Reading a nanobody interface, one variant at a time

Target, a nucleotidyltransferase domain-containing protein from a Bacteroidota bacterium: MISKNQIDRIKQILVKIEKPQMIYLFGSYAYGKPNESSDIDILVINDYNLPRRKRGLQARKELAKLRLPIDIIFYTPDEVNKYNDASLAFITSITQKGRKLYEQPTVE
Starting binder, a nanobody: QVQLVESGGGLVQPGGRLRLSCAASGFTFSDYIMQWYRQSPGTERELVAAISTSGSETDYGDSVKGRFTISRDNAKTTVYLEMNSLKPEDTATYYCSAWQINSTYWGRGTQVTVSS

Where does this binder sit? Mostly on target helices carrying Pro77, Val80, Asn81, Leu88, Ala89, Ile91, Thr92, Thr95, Gln96 and Lys97, with the strand residues Gln21, Met22, Tyr24, Ile45 and Glu103 nearby and Tyr83 and Ser87 in loops. The surface mixes greasy patches with polar groups. Residues are numbered sequentially along each chain, not by an antibody scheme.

What does the starting binder do there? In its first binding loop (CDR1), Ile33 packs against the target's Asn84, Leu88 and Ile91. In CDR2, Ser52, Thr53 and Ser54 meet the target's Asp85, while Glu57 hydrogen-bonds to the backbone of Leu88. In CDR3, Trp99 covers Asn84, Ile91 and Thr95, and Ile101 sits among Met22, Tyr24, Ile45, Pro77, Val80, Asn81 and Thr95. The structures are computer models, and every binding effect below is a prediction computed from them, not a measurement.

What happens when serine 54 to tyrosine, aspartate 59 to leucine and glutamine 100 to tryptophan are made together? In the starting design, Ser54 hydrogen-bonds to the target's Asp85, Asp59 lies loosely near Leu88, Thr92 and Lys97, and Gln100 packs on Asn81. The variant is predicted to be strongly deleterious, so the starting design remains the working design. Its modelled interface is too uncertain to read new contacts from. Three polar residues giving way to bulkier, greasier ones may be too much, but the edits cannot be judged separately.

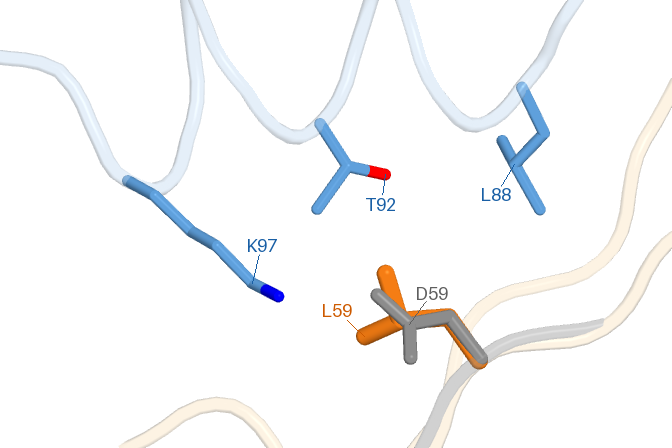
Close-up of aspartate 59 to leucine laid onto the earlier design's pose, with the old side chain gray, the new one orange, and the target's Leu88, Thr92 and Lys97 blue. Only one of the repeated predictions is pictured each time, with dashes for its possible hydrogen bonds; only those that persist from model to model count as bonds in the text.

Can position 33 be trimmed, with isoleucine 33 to valine, while aspartate 59 to glycine removes a side chain nearby? Ile33 packs on the target's Asn84, Leu88 and Ile91; Asp59 makes only loose contact with Leu88, Thr92 and Lys97. Together these edits are predicted to be strongly deleterious, and neither is kept. No reliable new contacts can be read. Both edits shrink a side chain, so lost contact is a possible reason, though the pair hides which loss matters.

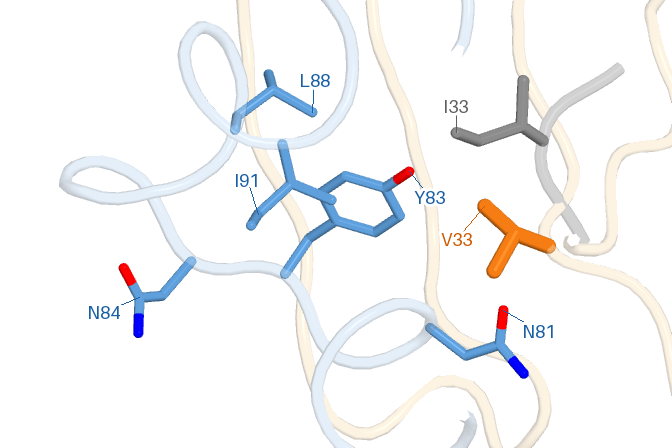
Close-up of isoleucine 33 to valine near the target's Asn81, Tyr83, Asn84, Leu88 and Ile91.

What if position 33 takes a longer side chain instead, isoleucine 33 to methionine, alongside glutamine 100 to lysine? The old residues are the same Ile33, on Asn84, Leu88 and Ile91, and Gln100, on Asn81. This variant is predicted to be beneficial, and both edits enter the working design. Met33 now packs on the target's Leu88, Thr92 and Gln96, and Lys100 stays on Asn81. Elsewhere, the binder's Asp59 gains a hydrogen bond to Thr92, while Ile101 loses Tyr24 and Asn102 loses Pro77. Methionine's flexible, greasy side chain may suit this patch, but the credit is shared with Lys100.

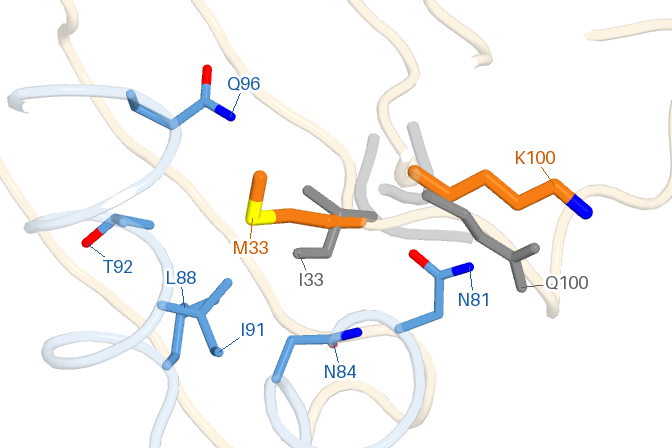
Close-up of isoleucine 33 to methionine and glutamine 100 to lysine near the target's Asn81, Asn84, Leu88, Ile91, Thr92 and Gln96.

How does the working design take alanine 50 to glutamine, threonine 53 to aspartate and asparagine 102 to leucine? Ala50 only grazes the target's Leu88 and Thr92. Thr53 hydrogen-bonds through its backbone to Asn84 and Asp85 and through its side chain to Asp85, and Asn102 hydrogen-bonds to Gln21. The trio is predicted to be strongly deleterious and is dropped. The model gives no trustworthy view of the new contacts. One plausible contributor is charge: Asp53 would put a negative group close to the target's own Asp85.

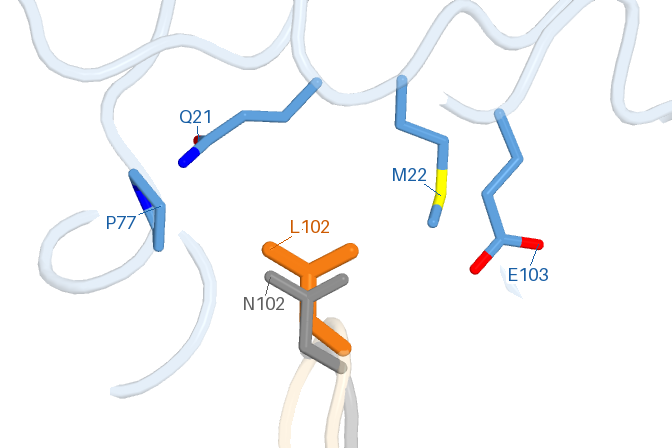
Close-up of asparagine 102 to leucine near the target's Gln21, Met22, Pro77 and Glu103.

Do gentler swaps matter, such as threonine 53 to serine, glutamate 57 to aspartate and lysine 100 to glutamine? Thr53 holds Asn84 and Asp85 as before, Glu57 packs on the target's Leu88 and hydrogen-bonds to its backbone, and Lys100 packs on Asn81. The variant is predicted to be neutral, and the working design keeps Thr53, Glu57 and Lys100. All three new residues repeat the old contacts; Ile101 regains Tyr24, and Asn102 loses its bond to Gln21. Each swap keeps similar polar chemistry, which probably explains the small effect.

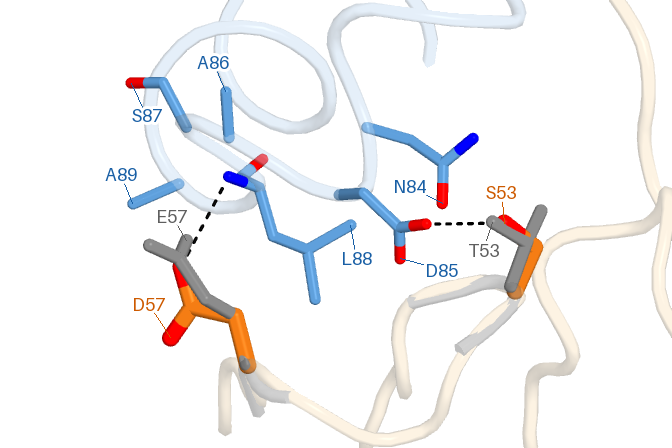
Close-up of glutamate 57 to aspartate and threonine 53 to serine near the target's Asn84, Asp85, Ala86, Ser87, Leu88 and Ala89.

What if glutamate 57 to aspartate returns with asparagine 102 to phenylalanine and threonine 104 to arginine? Glu57 has its Leu88 contacts, Asn102 hydrogen-bonds to the target's Gln21, and Thr104 makes no steady contact. The variant is predicted to be beneficial, and all three edits are carried forward. Asp57 keeps both contacts with Leu88, Phe102 packs on Gln21, Met22 and Pro77, and Arg104 hydrogen-bonds to Gln96, as does the binder's Gln35. Met33 loses Gln96 and Ile101 loses Met22. New greasy packing and a new polar contact likely help, though the trial does not separate them.

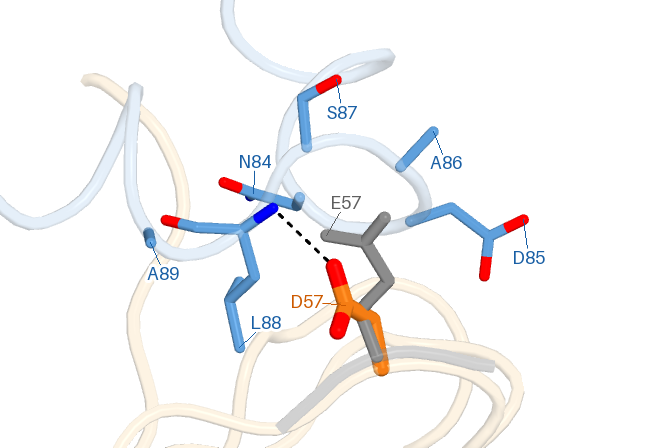
Close-up of glutamate 57 to aspartate near the target's Asn84, Asp85, Ala86, Ser87, Leu88 and Ala89.

Would an aromatic ring serve better at the tip of CDR3, with lysine 100 to phenylalanine alone? Lys100 now makes only light contact with the target's Asn81 and Asn84. The edit is predicted to be strongly deleterious, so Lys100 stays. Phe100 does pack on Asn81, so contact alone does not explain the result. A greasy ring beside a polar asparagine may simply be a poor match.

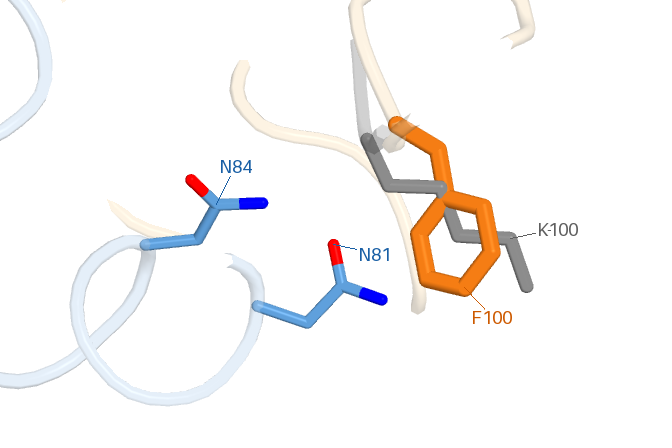
Close-up of lysine 100 to phenylalanine near the target's Asn81 and Asn84.

How much depends on the exact polar groups in CDR2, if serine 56 to threonine and aspartate 57 to asparagine are paired? Ser56 hydrogen-bonds to the backbone of the target's Asp85, and Asp57 to the backbone of Leu88, on which it also packs. The pair is predicted to be deleterious and is not kept. Thr56 barely reaches Asp85, while Asn57 still packs on Leu88 but bonds to the backbone of Asp85 instead. The loss of the earlier bonding pattern is a likely reason, shared between the two edits.

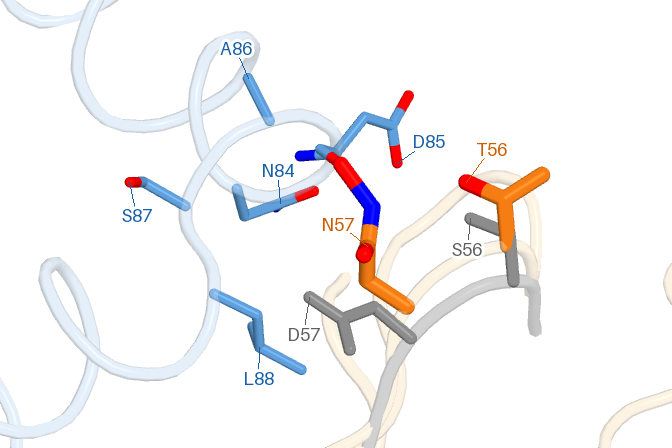
Close-up of aspartate 57 to asparagine and serine 56 to threonine near the target's Asn84, Asp85, Ala86, Ser87 and Leu88.

And if position 57 alone becomes large and aromatic, aspartate 57 to tyrosine? Asp57 starts with the same packing on Leu88 and bond to its backbone. The edit is predicted to be strongly deleterious, and Asp57 remains. Tyr57 packs on the target's Ala89 and Thr92, giving up Leu88, and the binder's Asp59 loses its hydrogen bond to Thr92. The bulky ring probably costs more in polar contacts than its packing returns.

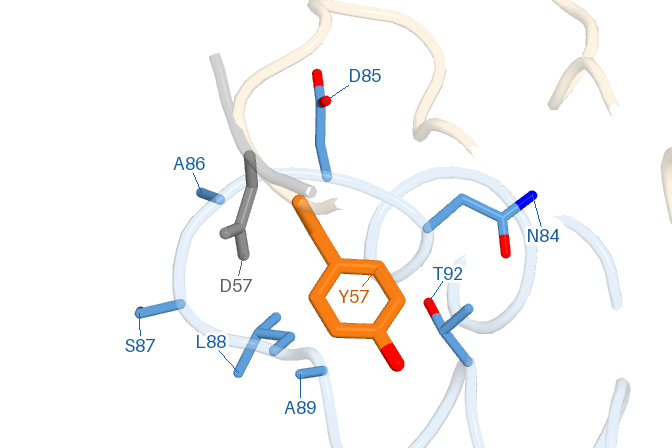
Close-up of aspartate 57 to tyrosine near the target's Asn84, Asp85, Ala86, Ser87, Leu88, Ala89 and Thr92.

Can serine 52 to leucine, lysine 100 to aspartate and isoleucine 101 to glutamine be combined? Ser52 packs on the target's Asp85, Lys100 lightly touches Asn81 and Asn84, and Ile101 packs on Ile45 and Pro77 while its backbone bonds to Asn81. The combination is predicted to be strongly deleterious and is set aside. Its new contacts cannot be resolved with confidence. Polar Gln101 seems a poor match for greasy Ile45 and Pro77, but the other edits could be equally to blame.

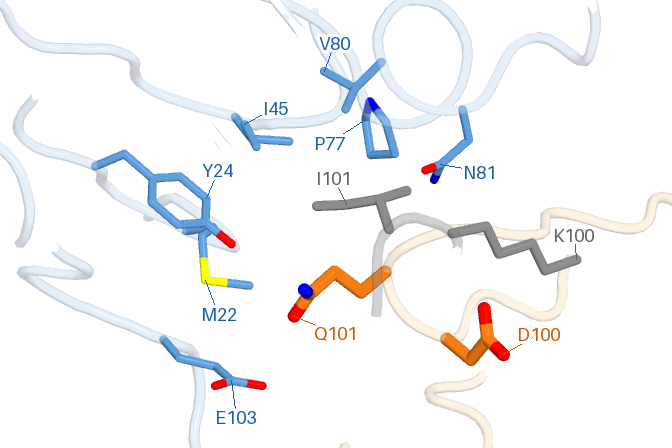
Close-up of isoleucine 101 to glutamine and lysine 100 to aspartate near the target's Met22, Tyr24, Ile45, Pro77, Val80, Asn81 and Glu103.

Does position 52 have room for a ring, with serine 52 to tyrosine alone? Ser52 is a small residue packed on the target's Asp85. The edit is predicted to be strongly deleterious, and Ser52 stays. The modelled interface becomes too unsure to describe. Tyrosine is much larger than serine, so crowding is a reasonable guess.

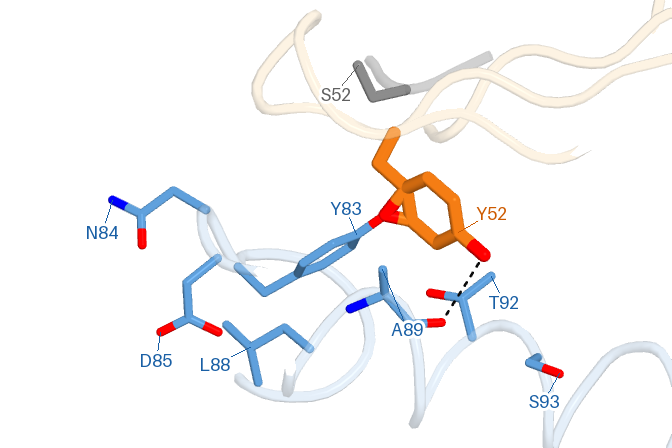
Close-up of serine 52 to tyrosine near the target's Tyr83, Asn84, Asp85, Leu88, Ala89, Thr92 and Ser93.

What does extra bulk do at the neighboring position, alanine 50 to leucine? Ala50 just brushes the target's Leu88 and Thr92. The edit is predicted to be deleterious, so Ala50 is retained. Leu50 packs on Thr92 and Lys100 regains Asn81, but hydrogen bonds disappear from Tyr37 to Gln96, from Ser56 to the backbone of Asp85 and from Asp57 to the backbone of Leu88. The added size may disturb these polar contacts.

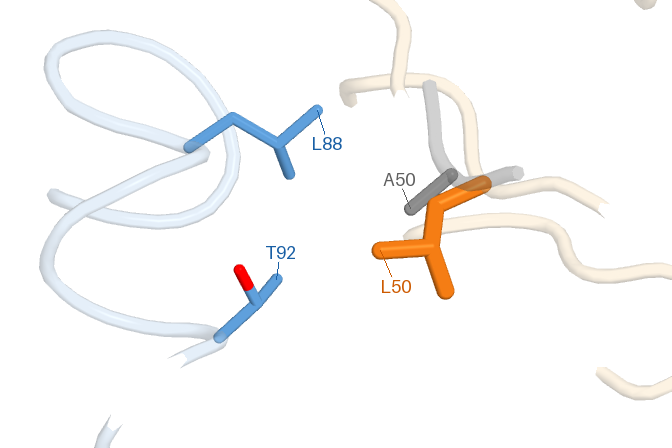
Close-up of alanine 50 to leucine near the target's Leu88 and Thr92.

Does the shape of a greasy side chain matter, as in isoleucine 101 to leucine? Ile101 packs on the target's Ile45 and Pro77, with its backbone bonded to Asn81. The edit is predicted to be beneficial, and Leu101 joins the working design. Leu101 keeps exactly those contacts. Elsewhere, Phe102 gains Glu103 and Ser52 moves from Asp85 to Leu88, while Thr53 and Ser54 lose hydrogen bonds to Asp85. These mixed changes do not clearly explain the gain.

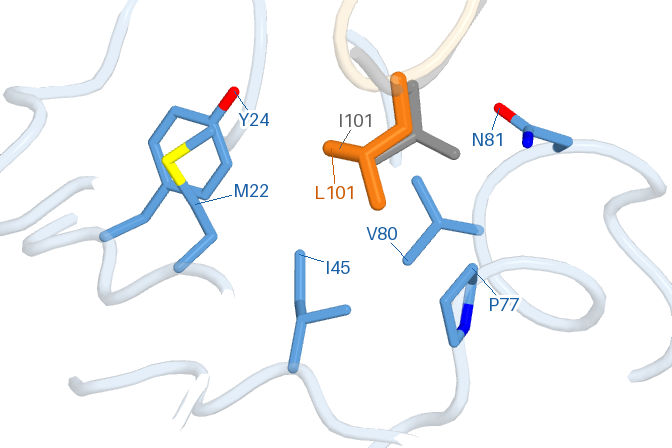
Close-up of isoleucine 101 to leucine near the target's Met22, Tyr24, Ile45, Pro77, Val80 and Asn81.

Could position 59 do more as an aromatic, aspartate 59 to tyrosine? Asp59 packs on the target's Ala89 and hydrogen-bonds to Thr92. The edit is predicted to be deleterious, and Asp59 stays. Tyr59 packs on Leu88, Ala89 and Thr92, but the hydrogen bond goes, and Met33 loses Thr92, Ser52 loses Leu88 and Trp99 loses Val80. The larger side chain probably displaces neighbors that were already well placed.

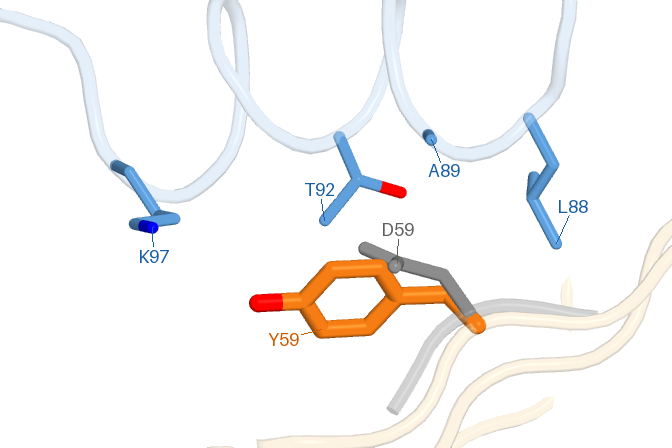
Close-up of aspartate 59 to tyrosine near the target's Leu88, Ala89, Thr92 and Lys97.

Is serine 52 to leucine, tested alone, any easier to accommodate? Ser52 now packs on the target's Tyr83 and Leu88. The edit is predicted to be strongly deleterious, and Ser52 is kept. Leu52 holds both contacts and adds Lys82, so the contacts do not account for the drop; the extra bulk may carry a cost they do not show.

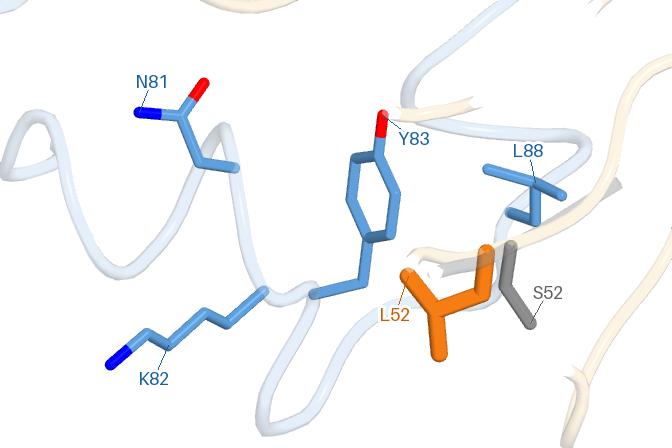
Close-up of serine 52 to leucine near the target's Asn81, Lys82, Tyr83 and Leu88.

How does CDR3 respond to tryptophan 99 to lysine, leucine 101 to tyrosine and arginine 104 to alanine? Trp99 packs on the target's Val80, Thr95 and Gln96, Leu101 on Ile45 and Pro77 with its backbone bond to Asn81, and Arg104 hydrogen-bonds to Gln96. The variant is predicted to be strongly deleterious, and none of it is kept. No dependable new contacts emerge. Losing Trp99's broad aromatic surface and Arg104's polar reach may both hurt, but the trio leaves their shares unknown.

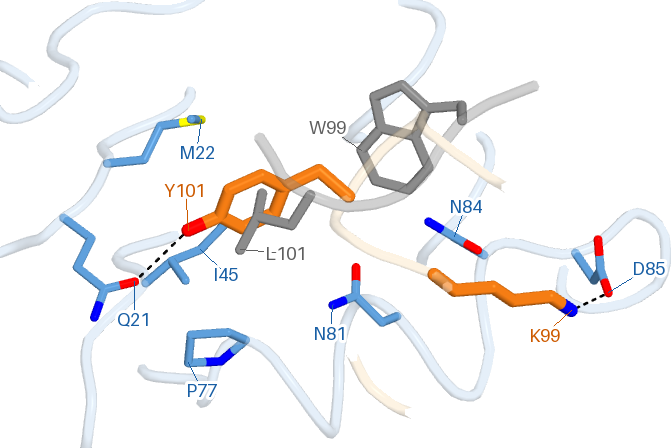
Close-up of leucine 101 to tyrosine and tryptophan 99 to lysine near the target's Gln21, Met22, Ile45, Pro77, Asn81, Asn84 and Asp85.

What about alanine 50 to leucine, isoleucine 51 to leucine and phenylalanine 102 to tyrosine? Ala50 and Ile51 only skim the target, at Leu88 and, for Ala50, Thr92 as well; Phe102 packs on Gln21, Met22 and Glu103. The variant is predicted to be strongly deleterious, and the working design is unchanged. Its contacts cannot be read reliably. Leu50 is predicted to be deleterious by itself, so it may contribute here, but the other two edits remain untested alone.

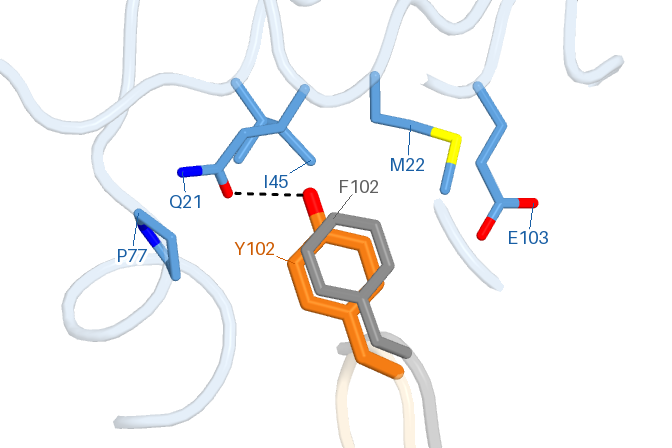
Close-up of phenylalanine 102 to tyrosine near the target's Gln21, Met22, Ile45, Pro77 and Glu103.

Can the polar anchors be exchanged, with aspartate 57 to histidine, aspartate 59 to asparagine and arginine 104 to threonine? Asp57 packs on the target's Leu88 and bonds to its backbone, Asp59 packs on Ala89 and bonds to Thr92, and Arg104 bonds to Gln96. The trio is predicted to be strongly deleterious and is rejected. His57 shifts to Asn84 and Asp85, Asn59 and Thr104 make no steady contact, and Gln35 loses its bond to Gln96. The joint loss of these hydrogen bonds is the likely reason.

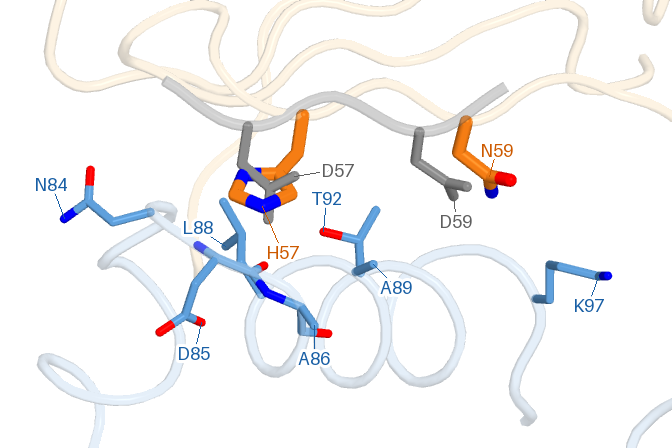
Close-up of aspartate 57 to histidine and aspartate 59 to asparagine near the target's Asn84, Asp85, Ala86, Leu88, Ala89, Thr92 and Lys97.

Which design comes out best? It is the working design carrying Met33, Asp57, Lys100, Leu101, Phe102 and Arg104. Taken together, these edits are predicted to be strongly beneficial relative to the start, and the modelled interface is confident.

Best design: QVQLVESGGGLVQPGGRLRLSCAASGFTFSDYMMQWYRQSPGTERELVAAISTSGSDTDYGDSVKGRFTISRDNAKTTVYLEMNSLKPEDTATYYCSAWKLFSRYWGRGTQVTVSS

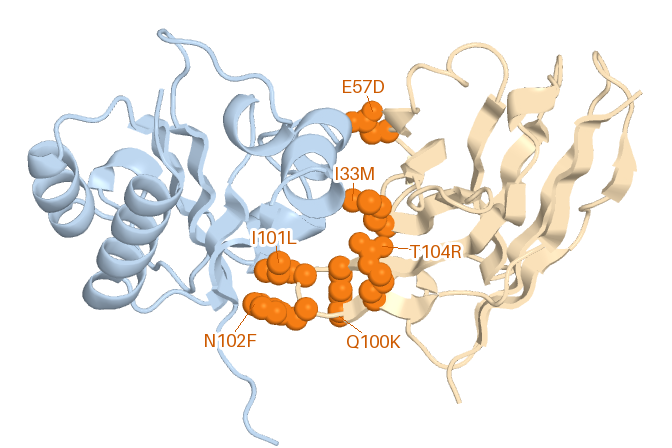
The whole final complex, with the target pale blue, the binder pale orange, and the side chains that differ from the start shown as orange spheres.

What, then, does this target want from a binder? The predictions favor greasy CDR3 side chains over its hydrophobic patches: leucine at 101, preferred to isoleucine in a direct swap, against Ile45 and Pro77, and phenylalanine at 102 near Met22, though that one arrived with other edits. Trp99 covers Val80, Thr95 and Gln96, and its only replacement, lysine, fails in company. Methionine at 33 suits Leu88 and Thr92, with credit shared.

Which polar groups count? Aspartate at 57 keeps the bond to Leu88's backbone; glutamate makes it too, while tyrosine alone is predicted to be strongly deleterious. Aspartate at 59 bonds to Thr92, and tyrosine there is also unfavorable. Arginine at 104 reaches Gln96, but its separate value is untested. At 100, lysine or glutamine looks safer than phenylalanine.

What is best avoided? Bulk where CDR2 lies close: serine at 52 is favored over leucine or tyrosine, and alanine at 50 over leucine. More contact is not automatically better here, since several larger side chains gain packing and are still predicted to weaken binding.